Minibinder design against the prophage CP4-57 integrase

The target was the prophage CP4-57 integrase from Erwiniaceae, or possibly a single domain of it. The site was a face of its β-sheet, together with an exposed edge strand and neighbouring loops and helices.

Target sequence: MARQTKPLNNTEVKNAKVAGRALVLYDGDALELQVTPGGSKLWRFRYYKPFTRKRAMISFGSYPSVSLSEPRQNRESARALLSKDVNPQEH

Starting binder sequence: DGLRLKMKGYTRNGKKRVALVVTYFIEDKNGDSVLGIHWFDFDEYTADEAADEMRDILEDALEEYGQSDDGLDDYLDEVKDAFEEYKAQQ

Predicted structure:
């Protein structure tokens, strides 16, 4: 699947809306903003579990309570754990 | 199915600001899973607002992971009760 390579900016996050279906915007490096049909904006990080290779996801919280910079820091922390074969869900 | 909820009071980012933190974990029978961590500052949310947002979050996650939403109203009542309890301790 082709993904946008341009990182999100705060205006895009603030103005993100769904028209009847969930919308997903990508910041890159597996971080995404999901806008639910109910209007919640969720910071999500998708990966594969070490060893079992099962799909995993972590939600870092909701915009605007969690700003764009916080999930980027959390993404980098999760990626560092994955590079050591540590599952971020279990750390 | 595998929905679990935990709630605790929290002082965010070293400030004297206090919040309810709701953590949820959902795992399906294939072993695919989500862990979610969500903050609800007591000075920015009411209990009803926190529960409404958690309803939206959990409905979406339960659907994505093919899990039943049975008992969701009871879980959301627990969120409201925890919010009020922890807020009263502040």
């Amino acid at each position: 699947m082709a993904r946008q390579t341009k990182p999100l900016n705060n205006t895009e996050v603030k103005n993100a809306k769904v028209a009847g279906r969930a919308l997903v915007l990508y910041d890159g490096d597996a971080l995404e903003l999901q806008v639910t049909p109910g209007g919640s904006k969720l910071w999500r990080f998708r990966y594969y579990k070490p060893f079992t290779r099962k799909r995993a996801m972590i939600s870092f919280g909701s915009y605007p309570s969690v700003s764009l910079s916080e999930p980027r820091q959390n993404r980098e922390s999760a990626r560092a754990l994955l590079s050591k074969d540590v599952n971020p869900q279990e750390h | 199915d595998g929905l679990r909820l935990k709630m605790k009071g929290y002082t965010r980012n070293g400030k004297k600001r206090v919040a309810l933190v709701v953590t949820y974990f959902i795992e399906d029978k294939n072993g695919d899973s989500v862990l979610g961590i969500h903050w609800f500052d007591f000075d920015e949310y009411t209990a009803d607002e926190a529960a409404d947002e958690m309803r939206d979050i959990l409905e979406d996650a339960l659907e994505e992971y093919g899990q039943s939403d049975d008992g969701l109203d009871d879980y959301l009542d627990e969120v409201k009760d925890a919010f009020e309890e922890y807020k009263a301790q502040q």

The 90-residue binder began with its third strand paired to the target's edge strand, from Arg55 to Gly61, and its first helix lying across the target's sheet. All structures and outcomes here were computed by modelling the complex and assessing its interface; none was measured. Each mutant was made from the best design so far, called the template, and every substitution was in the binder.

Mutant 1. This mutant had valine in place of Ser33, threonine in place of Val34 and phenylalanine in place of Glu64. Ser33 had hydrogen-bonded to target Lys49 and Gln89, Val34 had rested on target Met57, and helical Glu64 had formed salt bridges with target Arg44 and Arg46. Once these were adopted, the binder was predicted to bind far more loosely. No reliable pose emerged, perhaps because a hydroxyl and a charge had both been taken from polar partners.

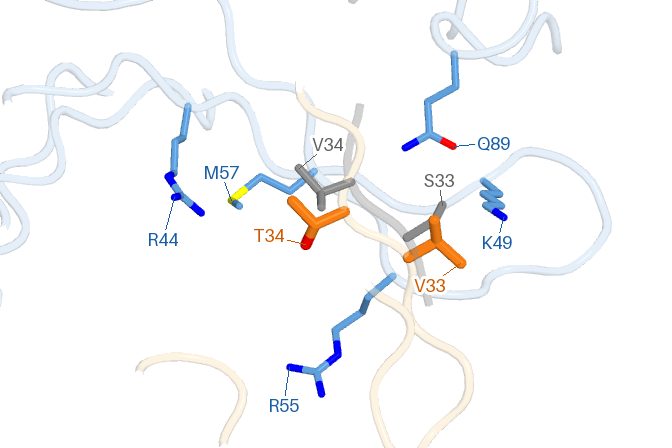
Valine in place of Ser33 and threonine in place of Val34 near target Lys49, Met57 and Gln89, with old side chains gray, new ones orange and target residues blue. The close-ups each come from a single predicted structure, whose polar contacts are dashed; the text counts only contacts that most of the models share.

Mutant 2. Leucine went in place of Phe25, aspartate in place of Glu64 and asparagine in place of Tyr65. The old residues had, respectively, grazed target Gln89, paired with the target's two arginines and leaned on target Met57. Predicted binding fell sharply against the template, and the model could not place the binder with confidence. Aspartate kept the charge but may have lacked the reach.

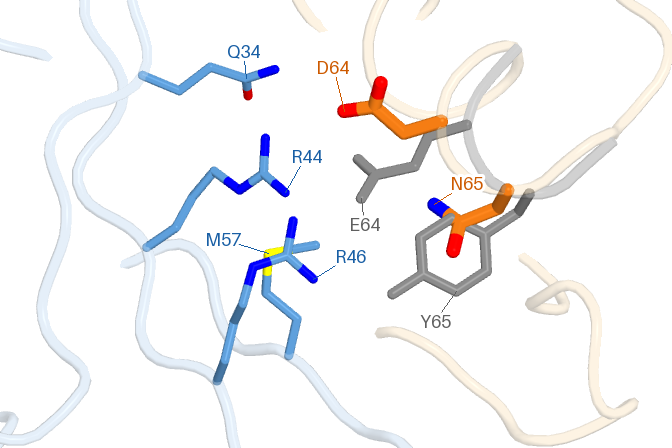
Aspartate in place of Glu64 and asparagine in place of Tyr65, overlaid near target Arg44, Arg46 and Met57.

Mutant 3. The substitutions were glutamate in place of Asn30, alanine in place of Ser33 and phenylalanine in place of Leu35. Loop residue Asn30 had bonded through its backbone to target Lys54, while Ser33 and Leu35 had paired with the edge strand and contacted target Gln89. Relative to the template, these made a much poorer predicted binder, with an uncertain pose. Losing the serine hydroxyl or crowding the strand with a ring could have been responsible.

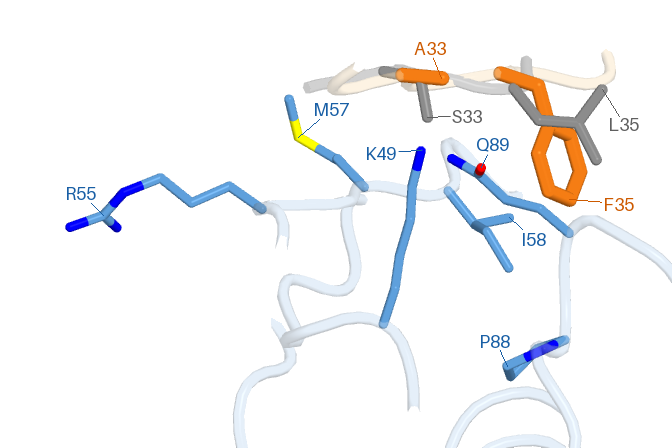
Phenylalanine in place of Leu35 and alanine in place of Ser33, overlaid near target Lys49, Met57 and Gln89.

Mutant 4. This mutant had tyrosine in place of Trp39, which had brushed target Ser65, and threonine in place of Asp60, a helix residue that had hydrogen-bonded to target Gln34, packed against Thr36 and formed a salt bridge with Arg44. With these adopted, the binder was predicted to bind more tightly, and it became the template. Tyr39 made no lasting contact, and Thr60 kept only the packing. Binder Asp56 gained a bond to the backbone of target Gly38, while Glu64 lost target Arg46. The contacts did not explain the gain.

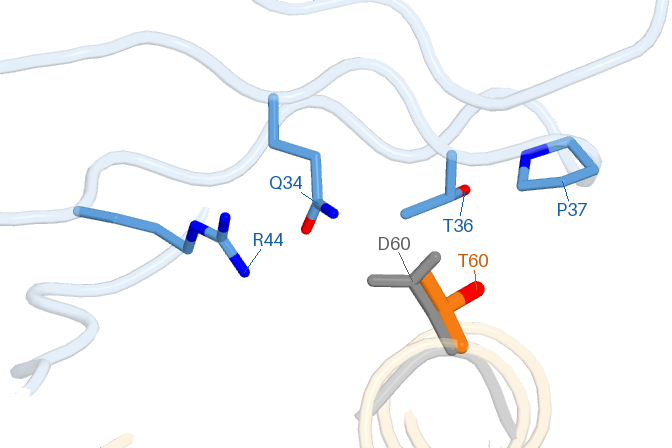
Threonine in place of Asp60 beside target Gln34, Thr36 and Arg44.

Mutant 5. Isoleucine went in place of Val34, which had packed against target Met57, and leucine in place of Glu53, which had hydrogen-bonded from the helix to target Ser62. Predicted binding was about level with the template, which was kept. Ile34 still covered Met57, Leu53 only grazed target Ser40, and binder Asp56 lost its Gly38 bond. The Glu53 hydrogen bond therefore seemed dispensable.

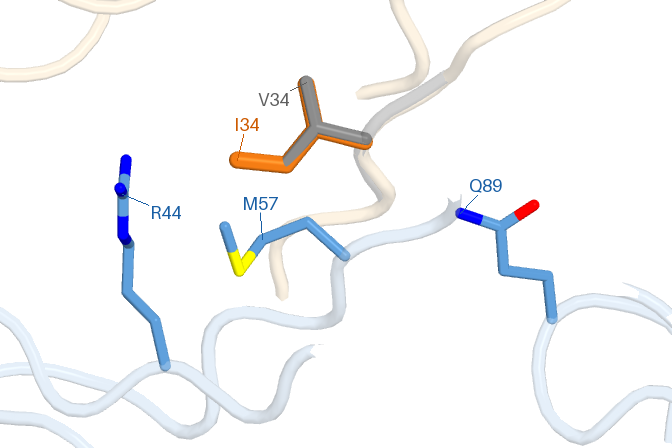
Isoleucine in place of Val34 near target Arg44, Met57 and Gln89.

Mutant 6. The substitutions were methionine in place of His38, which had hydrogen-bonded to target Ser59 and lain against Gly61, and asparagine in place of Thr60, which had rested on target Thr36. Relative to the template, they made a poorer predicted binder. The pose changed, with Met38 against target Tyr26 and Asn60 contacting target Arg46 and Arg55. Methionine could not replace the histidine's hydrogen bond, which may have helped fix the original arrangement.

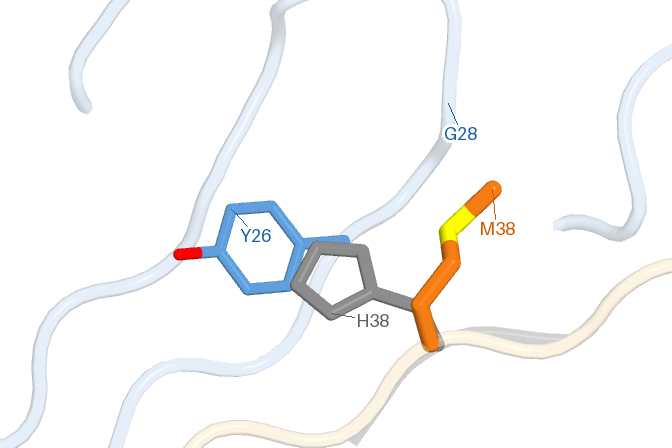
Methionine in place of His38 near target Tyr26 and Gly28, with the template laid onto the mutant's pose.

Mutant 7. This mutant had aspartate in place of Glu44, tyrosine in place of Glu53 and tyrosine in place of Glu63. Glu44 had skimmed target Ser65, Glu53 had bonded to target Ser62, and Glu63 had lacked a regular partner. Once these were adopted, the binder was expected to bind much more loosely. Asp44 held no contact, Tyr53 brushed target Ser40, Tyr63 packed against target Arg21, and binder Tyr45 lost its bond to target Ser65. Shedding two negative charges opposite a basic surface may have hurt.

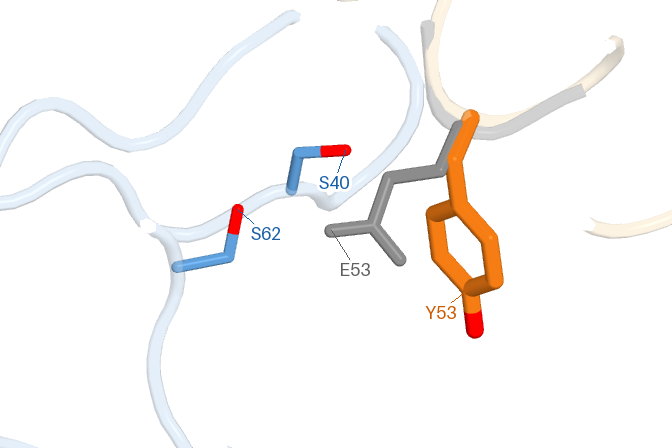
Tyrosine in place of Glu53 near target Ser40 and Ser62.

Mutant 8. Aspartate went in place of Ser33, phenylalanine in place of Ile57 and glutamine in place of Thr60. The serine had bridged target Lys49 and Gln89, while the two helix residues had packed against target Leu42 and Thr36, respectively. Computed binding dropped steeply against the template, leaving no trustworthy pose. All three side chains grew, and their snug positions may not have had room.

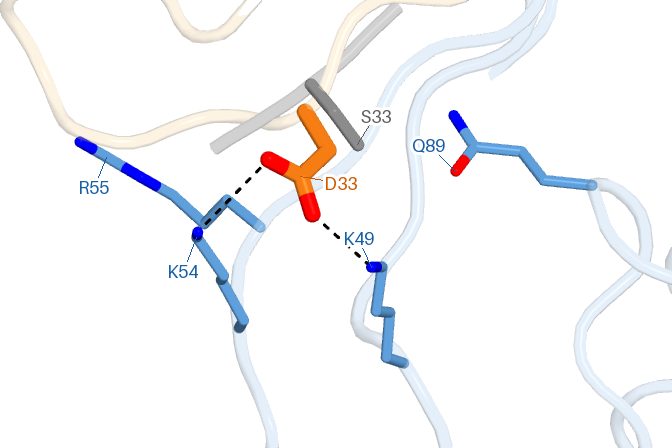
Aspartate in place of Ser33 among target Lys49, Arg55 and Gln89.

Mutant 9. The substitutions were threonine in place of Asn30, whose backbone had bonded to target Lys54, and phenylalanine in place of Ser33, the partner of target Lys49 and Gln89. Relative to the template, they made a far poorer predicted binder, which could not be placed reliably. A bulky ring with no hydroxyl seemed ill suited to the serine's polar niche.

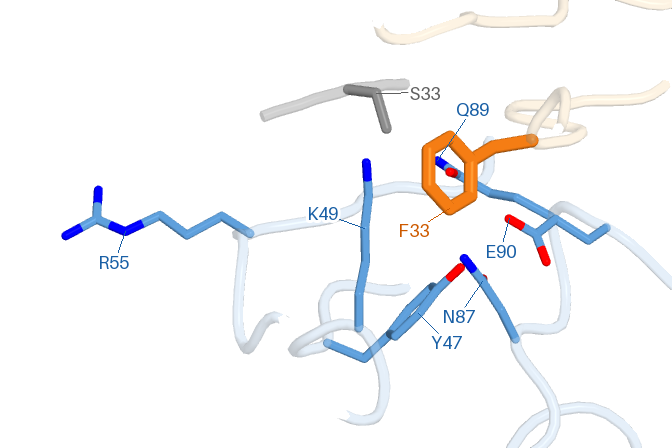
Phenylalanine in place of Ser33, overlaid near target Lys49, Arg55 and Gln89.

Mutant 10. This mutant had aspartate in place of Asn30, glutamine in place of Gly31 and leucine in place of His38. The first two had made backbone bonds to target Lys54 and Lys49, and the histidine had contacted target Ser59 and Gly61. With these adopted, the binder was predicted to bind far more loosely, and its pose was unresolved. Glycine permits backbone angles that other residues resist, so the turn into the strand may have suffered alongside the loss of the histidine.

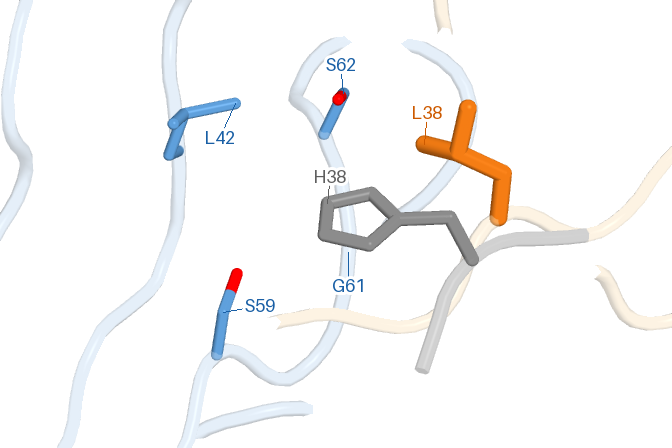
Leucine in place of His38, overlaid near target Ser59, Gly61 and Ser62.

Mutant 11. Glutamine went in place of Gly31, histidine in place of Glu53 and lysine in place of Asp56. Gly31 had bonded to target Lys49 and Glu53 to target Ser62, while Asp56 had hydrogen-bonded to target Thr36, Ser40 and the Gly38 backbone. Predicted binding was far below the template's, with no dependable pose. A long, positive lysine probably could not replace a compact acceptor among those hydroxyl and backbone groups, though the glycine was lost too.

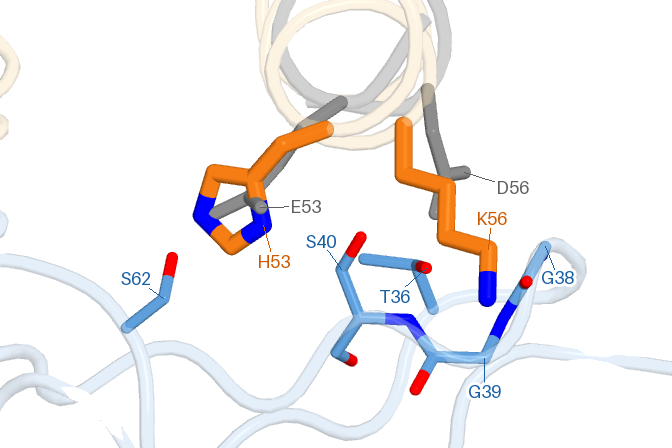
Lysine in place of Asp56 and histidine in place of Glu53, overlaid near target Thr36, Gly38, Ser40 and Ser62.

Mutant 12. The substitutions were glutamine in place of Asp32, which had packed against target Arg55 and bonded to its backbone, and isoleucine in place of Ser33, which had held target Lys49 and Gln89. Relative to the template, they made a much poorer predicted binder with an undetermined pose. Both removed short polar side chains that probably secured this end of the strand pairing.

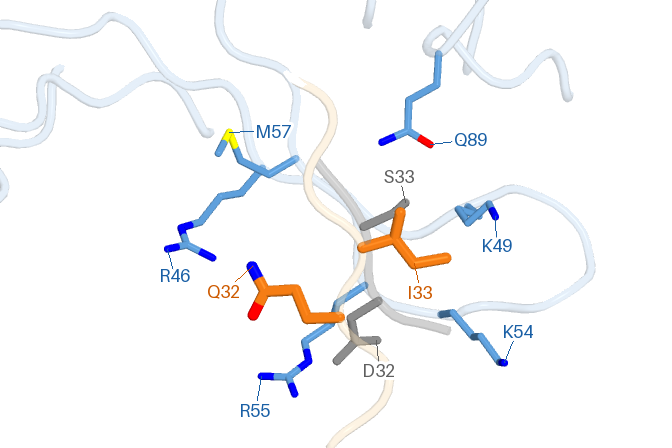
Isoleucine in place of Ser33 and glutamine in place of Asp32 near target Lys49, Arg55 and Gln89.

Mutant 13. This mutant had glutamate in place of Gly31, phenylalanine in place of Ile37 and threonine in place of Tyr45. Gly31 and Ile37 had bonded through their backbones to target Lys49 and Ser59, and loop residue Tyr45 had hydrogen-bonded to target Ser65. Once these were adopted, the binder was expected to bind far more loosely, and the model settled on no clear pose. Added bulk at both ends of the strand may have disturbed its pairing.

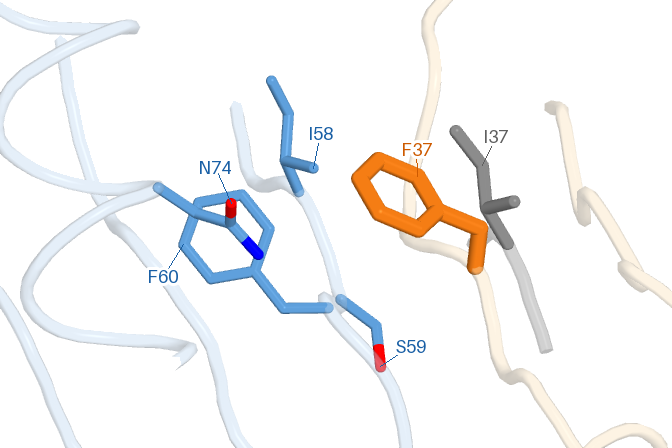
Phenylalanine in place of Ile37, overlaid near target Ile58, Ser59 and Phe60.

Mutant 14. Glycine went in place of Lys15, asparagine in place of Thr60 and asparagine in place of Gly71. Only Thr60 had steadily touched the target, at Thr36; the others lay in a loop and the second helix. Predicted binding rose against the template, and this mutant replaced it. Asn60 kept the packing and hydrogen-bonded to target Gln34, while Gly15 and Asn71 stayed clear of the target. Binder Glu64 regained target Arg46, and Asp56 lost its Gly38 bond. The new amide plausibly helped, although it had not rescued mutant 6, which lacked His38.

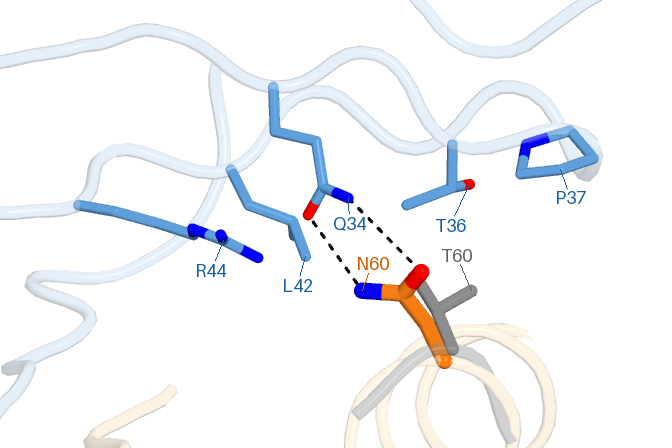
Asparagine in place of Thr60 beside target Gln34, Thr36 and Arg44.

Mutant 15. The substitutions were lysine in place of His38, which had contacted target Ser59, Gly61 and Ser62, and phenylalanine in place of Ile57, which had packed against target Leu42. Relative to the template, they made a far poorer predicted binder, without a credible pose. A flexible lysine may have mimicked the histidine ring badly, and phenylalanine may have overfilled the space by Leu42.

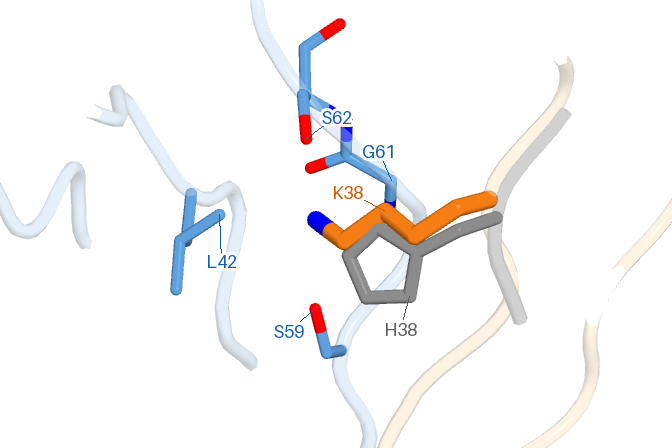
Lysine in place of His38, overlaid near target Leu42, Ser59, Gly61 and Ser62.

Mutant 16. This mutant had serine in place of Lys6, glutamate in place of Thr23 and threonine in place of Asn60. The first two were strand residues without regular target contacts, whereas Asn60 had engaged target Gln34 and Thr36. With these adopted, the binder was predicted to bind more loosely. Thr60 kept the packing and binder Asp56 recovered its Gly38 bond, but the Gln34 hydrogen bond was gone, the likeliest cause.

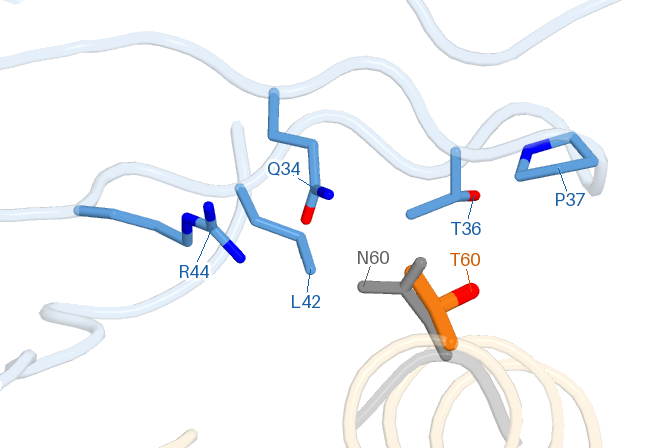
Threonine in place of Asn60 near target Gln34, Thr36 and Leu42.

Mutant 17. Leucine went in place of Met7, a first-strand residue with no steady target partner, and threonine in place of Asn60, the partner of target Gln34 and Thr36. Computed binding was down against the template. Leu7 stayed off the interface, and the contacts changed as in mutant 16. The same result with different accompanying substitutions suggested that asparagine suited this position better than threonine.

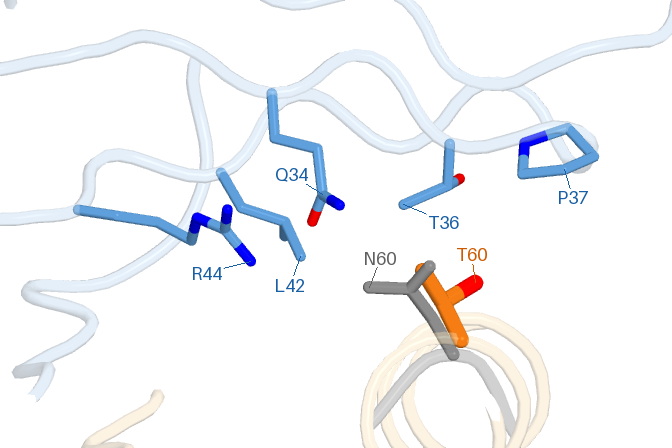
Threonine in place of Asn60 near target Gln34, Thr36 and Arg44.

Mutant 18. The substitutions were aspartate in place of Gly14, in a loop, and glutamate in place of Thr23, in the second strand; neither had held a target contact. Relative to the template, they made a roughly equivalent predicted binder, and the template stayed. Neither new side chain engaged the target, which suggested that Glu23 had contributed little to the decline in mutant 16.

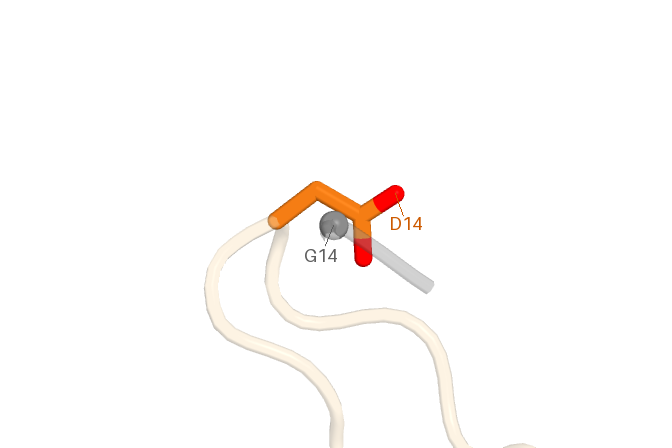
Aspartate in place of Gly14, with no target residue near enough to draw.

Mutant 19. This mutant had tyrosine in place of Phe25, aspartate in place of Leu35 and glutamine in place of His38. Phe25 had grazed target Gln89, Leu35 had packed against it while pairing with target Met57 and Ser59, and His38 had contacted target Ser59, Gly61 and Ser62. Once these were adopted, the binder was predicted to bind much more loosely. Tyr25 brushed target Lys49 and Gln89, Asp35 kept the leucine's contacts, and Gln38 lost the Ser59 bond. Binder Ile37 gained packing on target Phe60 and Asp56 regained Gly38, but Glu27 lost its salt bridge to target Lys49 and Ser33 its backbone bond to Gln89. Those losses, and a charge in a formerly hydrophobic spot, probably outweighed the gains.

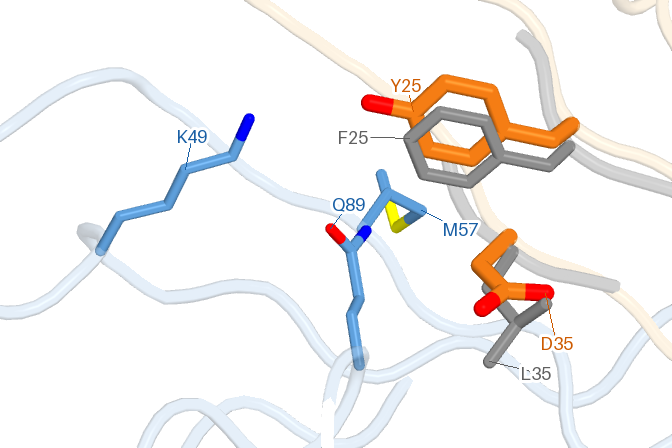
Aspartate in place of Leu35 and tyrosine in place of Phe25 near target Lys49, Met57 and Gln89.

Mutant 14 was the best design overall, with a confidently modelled interface and far better predicted binding than the start. It carried glycine in place of Lys15, tyrosine in place of Trp39, asparagine in place of Asp60 and asparagine in place of Gly71.

Final binder sequence: DGLRLKMKGYTRNGGKRVALVVTYFIEDKNGDSVLGIHYFDFDEYTADEAADEMRDILENALEEYGQSDDNLDDYLDEVKDAFEEYKAQQ

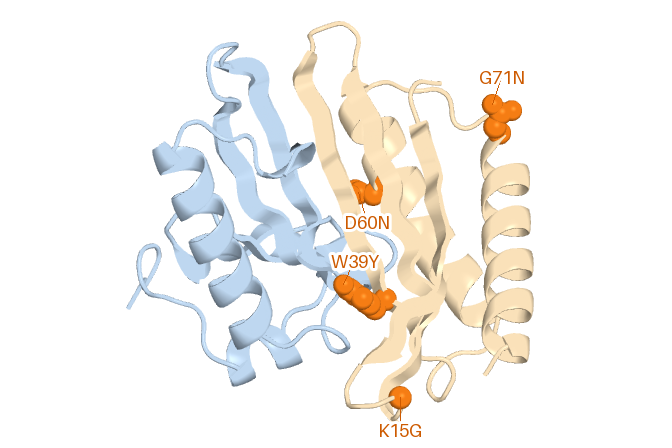
The whole final complex, with the target pale blue, the binder pale orange and side chains differing from the start as orange spheres.

Because substitutions always came in groups, the preferences at single positions remained inferences. The predictions favored an intact binder strand along the target's edge: flexible Gly31, short polar Asp32, small hydroxyl-bearing Ser33 between target Lys49 and Gln89, aliphatic residues at 34, 35 and 37, and His38 against target Ser59, Gly61 and Ser62. On the binder's helix, they favored Asp56 for target Thr36 and Ser40, Ile57 for target Leu42, neutral Asn60 for target Gln34, and long, acidic Glu64 for target Arg44 and Arg46. Salt bridges from binder Arg12 and Glu27 to target Glu70 and Lys49 completed the interface.

Isoleucine at binder position 34, leucine at 53 and acids at 14 and 23 appeared tolerated. The predictions argued against replacing Asn30, Gly31, Ser33, His38 or Glu64, putting aromatic rings at 35, 37 or 57, placing a charge at 35, or reversing the charge at 56.